# Tuning an antibody Fv against coenzyme PQQ synthesis protein D

The target is coenzyme PQQ synthesis protein D from Bacillota: MKIKDGFLLKEIEGDCVVIPVGENLVDFNSMIVLNKTGMFLWKELGEDKSEEQLIEAVVNEYEDVDEETARRDVEEFVKILREKDLVV

The starting Fv, with VH and VL each numbered sequentially: VH: QVQLVQSGAEVKKPGASVKVSCKASGYTFTDDFINWVRQAPRQGLEWMGMIGPSSGFTRYAQKFKDRVTMTRDTSTSTVYMELSSLRSEDTAVYYCARLYSDPEPLAMDYWGQGTLVTVSS VL: DIVMTQTPLSLSVTPGQPASISCRSSESRNSRDGVSLIYWYLHKPGQPPQLLIYLDDIRYSGVPDRFSGSGSGTDFTLKISRVEAEDVGVYYCMQSRLTSNTFGGGTKVEIK

Here is the predicted structure of the unmutated complex.
Amino acid sequence: MKIKDGFLLKEIEGDCVVIPVGENLVDFNSMIVLNKTGMFLWKELGEDKSEEQLIEAVVNEYEDVDEETARRDVEEFVKILREKDLVV
Amino acid sequence: QVQLVQSGAEVKKPGASVKVSCKASGYTFTDDFINWVRQAPRQGLEWMGMIGPSSGFTRYAQKFKDRVTMTRDTSTSTVYMELSSLRSEDTAVYYCARLYSDPEPLAMDYWGQGTLVTVSS
Amino acid sequence: DIVMTQTPLSLSVTPGQPASISCRSSESRNSRDGVSLIYWYLHKPGQPPQLLIYLDDIRYSGVPDRFSGSGSGTDFTLKISRVEAEDVGVYYCMQSRLTSNTFGGGTKVEIK
């Protein structure tokens, strides 16, 4: 899976904000605020990645996060992305 | 080179309508929204609304939503702004502007030359 | 609709001196109703408006580094470190919530 084209990522007042641009303004007429983990996963999905690759990336990046927690967080994030039609 | 070329100046009577055109060139017309902004004499800039040329999607500022209609013709790369029930306070220069978004500046970077609309009785 | 209030209405500046223009939003930049992006435009007589600052603090291509934007919450500022004759015109802040945009009332900058 990979994030669709046409989104800009900007840090604003300590928040990570996803901004739809171009024709994405039709379907996505609001900004999405991401937490630190969400921003990390969003950037990882700039390239095609599996859920297992995302889980591995979280465990490697955050030493205080175990695999069970990483899996739960990744699965929840990916579910939201699919429900909002943000991935191809 | 990006260009937005607008139709010429118009003189209208109160109660009439005006339709201003904005022809785009130098980029893929369907990629970027077009905004309309006006300035009345001795007044500030006023955002009127926007149109997505691919879909025809529109959003209008609350002040104008009952009187403004924006349309496009993709075959000629042209957007139109029509303002109805004109009043003397609608005398203004009307600008179209491209909302460029890939990936920056995500702003109105190129503007048309402006179209003076004069409403007088 | 979000209201943007600019102060001062006008500035008369000695060449080479700094200028500061304030813009206040009726809603916080990051409110329950959404997130605002802040822009600055310059409108010179006889020309279309021109973009100066986008996405709060990024200078548009070709804009001199004497221009800078800053702010948070409801309060935003455009600074010109050294005003030059070519900087004369009316400056506008603008907030955007993507498909809803509002200009401030404008600030006229003149040379003394």

Every structure and every change in binding here is computed, not measured.

Trial 1. Were the binder to take on VH L106F and VL R29G, the predicted result would be a large loss of binding. In the starting design, our current lead, the leucine rests on target V21 and the arginine on target I12. Phenylalanine adds bulk and glycine removes a side chain, but the variant cannot be placed reliably, and either could be responsible.

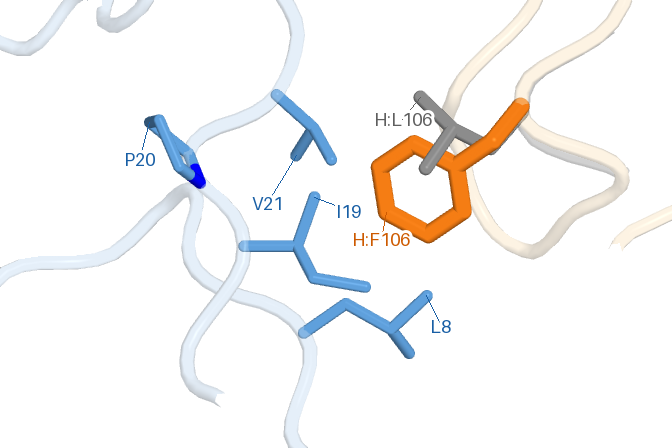
VH L106F laid onto the earlier pose near target I19 and V21, with the old side chain gray, the new one orange and target residues blue. These views use one predicted model apiece and draw its polar contacts as dashes; the text follows the consensus of the predictions, so the two can differ.

Trial 2. Following VH L106K, the target is expected to be bound less well than by the current lead. No trustworthy pose emerges, but a charged lysine is plausibly a poorer neighbor than leucine for the nonpolar target V21.

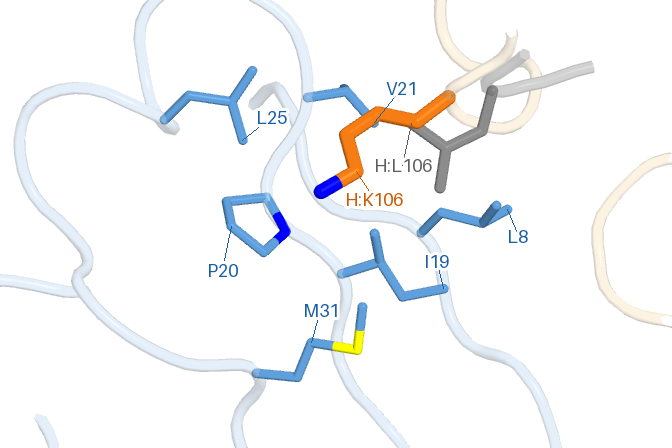
VH L106K beside target I19, P20 and V21.

Trial 3. When VH S101T and VL L98Q are introduced, predicted binding is greatly weakened. The serine touches target V21 and hydrogen-bonds to the backbone of target G22, while the leucine nestles among target P20, L25, S30 and M31. The new contacts are uncertain, and this trial alone cannot separate the substitutions.

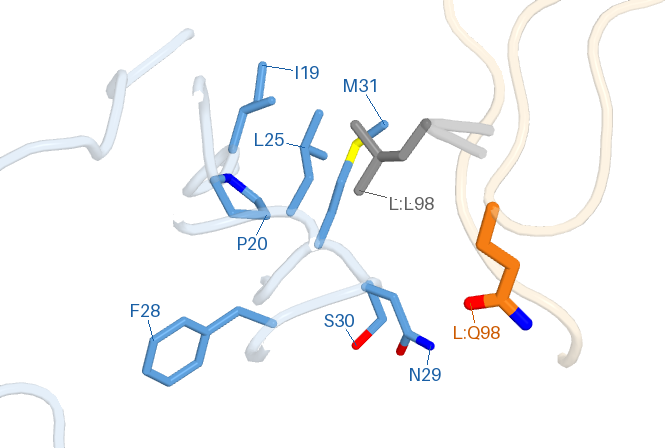
VL L98Q laid onto the earlier pose among target P20, L25, S30 and M31.

Trial 4. Were the binder to take on VH S101T alone, predicted binding would hardly change, so serine stays. Threonine still touches target V21 but gives up the hydrogen bond. Other contacts shift, including a new salt bridge from VH E104 to target K10. This tolerance suggests that VL L98Q drives the loss in trial 3, perhaps by putting a polar amide in a mostly hydrophobic patch.

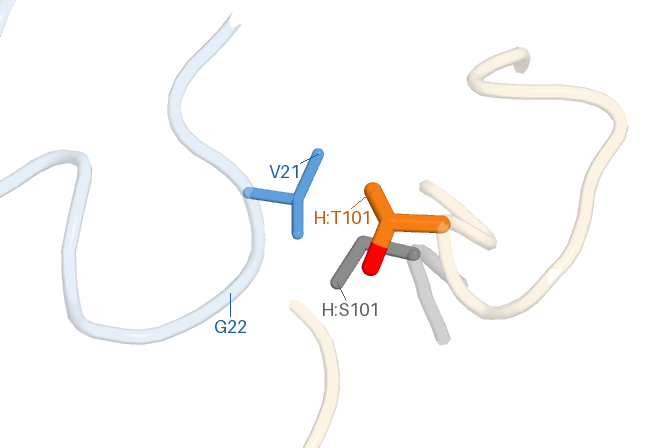
VH S101T beside target V21 and G22.

Trial 5. Following VH L106M and VL L55Y, the target is predicted to be bound more weakly. VH L106 lies against target V21, while VL L55 only grazes target L8, K10 and I19. Flexible methionine or bulky tyrosine may fit less well, but there is no dependable pose to show how.

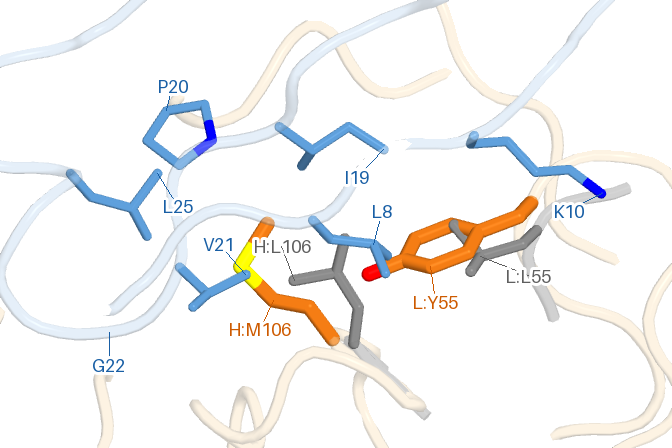
VH L106M and VL L55Y near target L8, K10, I19 and V21.

Trial 6. When VL L37M is introduced, modelled binding weakens. This CDR-L1 leucine sits against target I19 and M31. The variant's placement is uncertain, but since methionine is also hydrophobic, leucine's branched shape may be what matters.

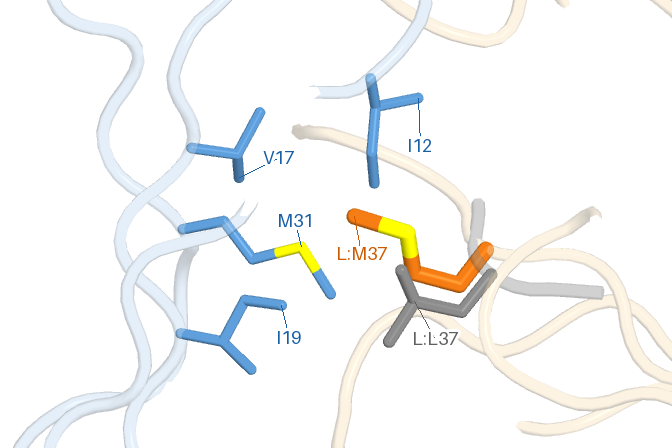
VL L37M beside target V17, I19 and M31.

Trial 7. Were the binder to take on VL R29V, a large loss of binding would be expected. Arginine lies against target I12, and valine may be too short to replace it, though no reliable pose confirms this. Trial 1 shortens the same side chain.

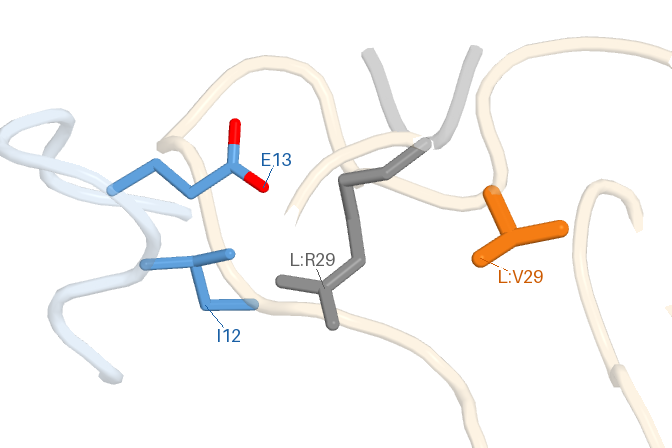
VL R29V laid onto the earlier pose beside target I12 and E13.

Trial 8. Following VH F33M, the target is predicted to be bound about as well as by the current lead, which is retained. Phenylalanine presses against target L25, whereas methionine only brushes it, so close packing here appears dispensable.

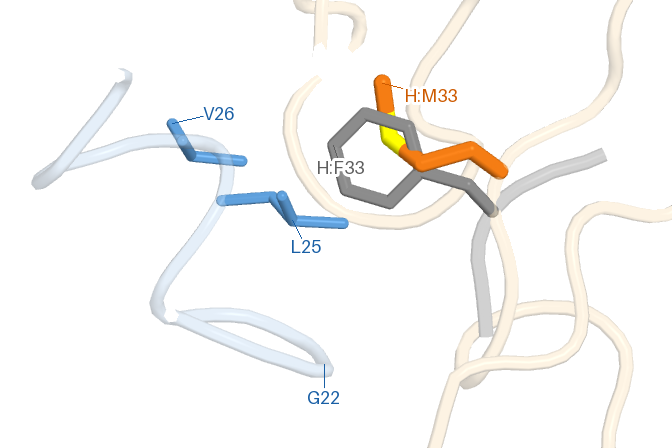
VH F33M near target G22, L25 and V26.

Trial 9. When VH L99F and VL L98F are introduced, computed binding is weakened. VH L99 just reaches target L25, while VL L98 is already surrounded by target P20, L25, S30 and M31. The rings may crowd this region, but their positions are unresolved and neither can be singled out.

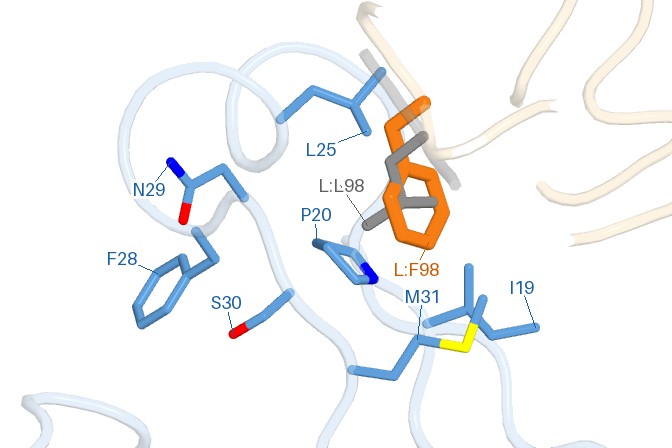
VL L98F among target P20, L25, S30 and M31.

Trial 10. Were the binder to take on VH F57L, the predicted result would be better binding, and this variant becomes the current lead. Leucine keeps phenylalanine's contact with target V26, and nearby VH S55 now meets that valine too. The smaller side chain may let CDR-H2 settle more snugly against this helical part of the target.

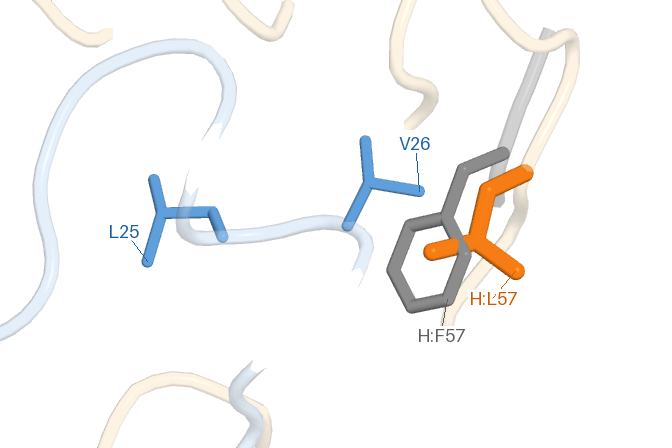
VH F57L beside target L25 and V26.

Trial 11. Following VH S101W, the target is expected to be bound less well. Tryptophan touches target G6, V21 and G22, and packing shifts elsewhere, but serine's backbone hydrogen bond disappears. Threonine loses that bond at no evident cost, so bulk is the likelier problem.

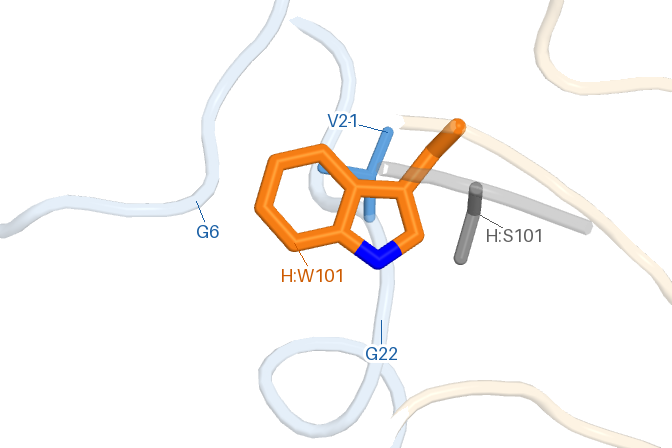
VH S101W beside target G6, V21 and G22.

Trial 12. When VL R29Y is introduced, predicted binding falls. In the current lead, arginine lies against target I12 and E13 and forms a salt bridge with the glutamate. Tyrosine preserves the packing but not the bridge, and VL N30 loses its hydrogen bond to target D15. Alongside trial 7, this suggests that both reach and positive charge count.

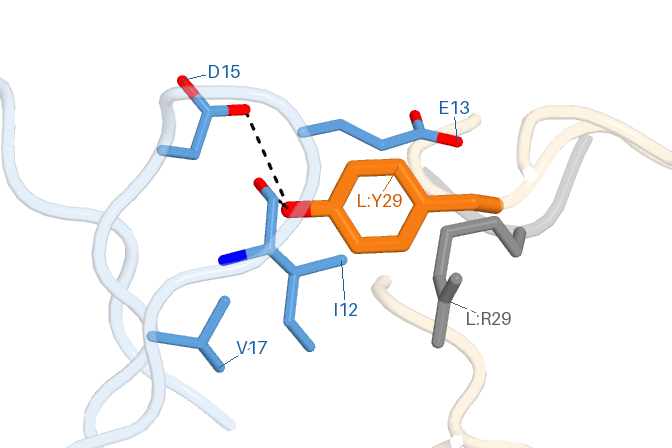
VL R29Y near target I12, E13 and D15.

Trial 13. Were the binder to take on VH E104F, modelled binding would drop sharply. The glutamate rests against target L8, which might seem a natural partner for phenylalanine. The variant has no reliable pose, and the contacts do not explain the loss.

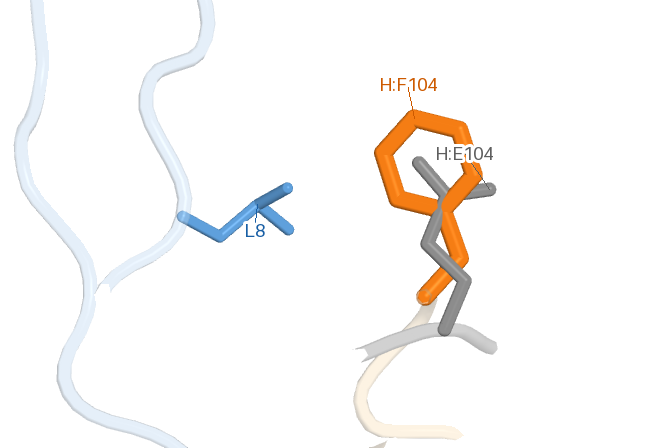
VH E104F beside target L8.

Trial 14. Following VL G34I, the target is predicted to be bound better, and the substitution joins VH F57L in the current lead. Neither glycine nor isoleucine touches the target consistently, and the hydrogen bond from VL N30 to target D15 is lost, so contacts do not account for the gain. Replacing a flexible glycine might steady CDR-L1.

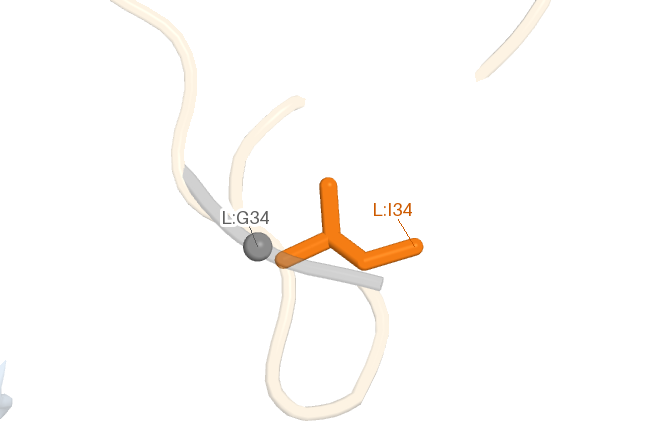
VL G34I, with no target residue close enough to draw.

Trial 15. When VH P105F and VL N30F are introduced, predicted binding improves, and both pass into the current lead. Where VL N30 only skims target I12, E13 and D15, phenylalanine settles against target I12, E13, V17 and V33, a largely hydrophobic surface suited to a ring. VH P105 has no stable contact, and its replacement lightly touches target L8 and V21. Meanwhile, VL L55 gains packing against target L8, and VH L106 loses its packing against target V21. VL F30 looks like the larger contributor, but neither substitution is tested alone.

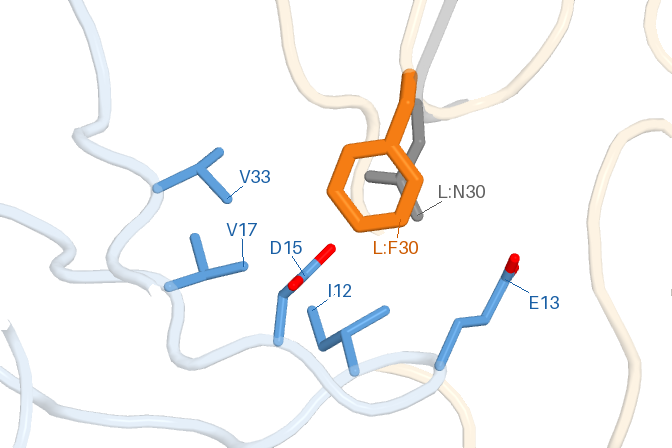
VL N30F among target I12, E13, V17 and V33.

Trial 16. Were the binder to take on VL L37P, the predicted result would be far weaker binding. Leucine contacts target I19 and M31, whereas proline meets target M31 and V33 with the binder in a different pose. Proline may distort the loop and, like methionine, lacks leucine's branched tip.

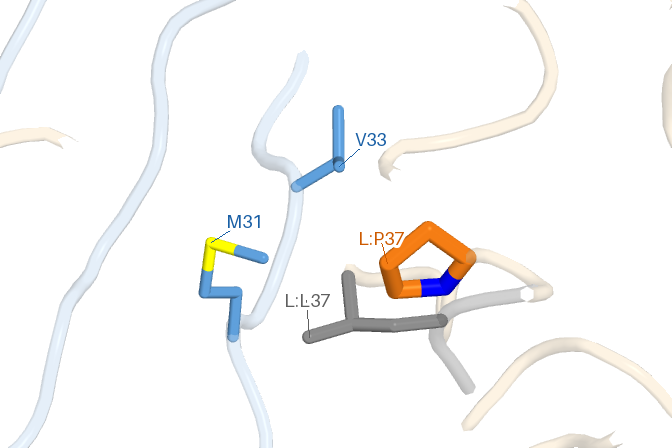
VL L37P near target M31 and V33, with the old binder laid onto the new pose.

The best design comes from trial 15 and carries VH F57L, VH P105F, VL N30F and VL G34I. Its interface is modelled with confidence, and it is predicted to bind far better than the start.

Its sequence is: VH: QVQLVQSGAEVKKPGASVKVSCKASGYTFTDDFINWVRQAPRQGLEWMGMIGPSSGLTRYAQKFKDRVTMTRDTSTSTVYMELSSLRSEDTAVYYCARLYSDPEFLAMDYWGQGTLVTVSS VL: DIVMTQTPLSLSVTPGQPASISCRSSESRFSRDIVSLIYWYLHKPGQPPQLLIYLDDIRYSGVPDRFSGSGSGTDFTLKISRVEAEDVGVYYCMQSRLTSNTFGGGTKVEIK

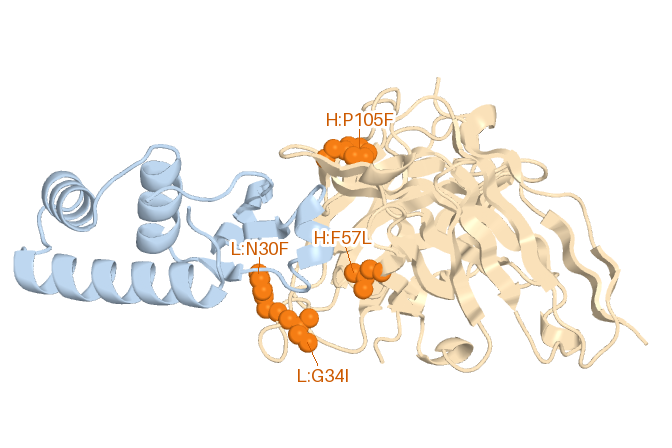
The whole final complex, with the target pale blue, the binder pale orange and side chains that differ from the start as orange spheres.

So what does this target want? The predictions favor hydrophobic cover for its strands: VL F30 over target I12, V17 and V33, VL V35 and L37 around target M31, and VL L55 against target L8. Complementary charges accompany this packing, with VL R29 pairing with target E13 and VL D57 with target K10. Leucine suits VL 98, against target P20, S30 and M31, and VH 57, against target V26. A small serine or threonine fits VH 101 beside target V21, VH 33 accepts phenylalanine or methionine, and isoleucine is preferred to glycine at VL 34 despite making no steady contact.

The predictions disfavor trading away VL R29 or VL L37, and placing lysine at VH 106, tryptophan at VH 101 or phenylalanine at VH 104. Paired substitutions also cast doubt on glutamine or phenylalanine at VL 98. Even on this hydrophobic surface, a larger or greasier side chain seems to help only where its shape fits.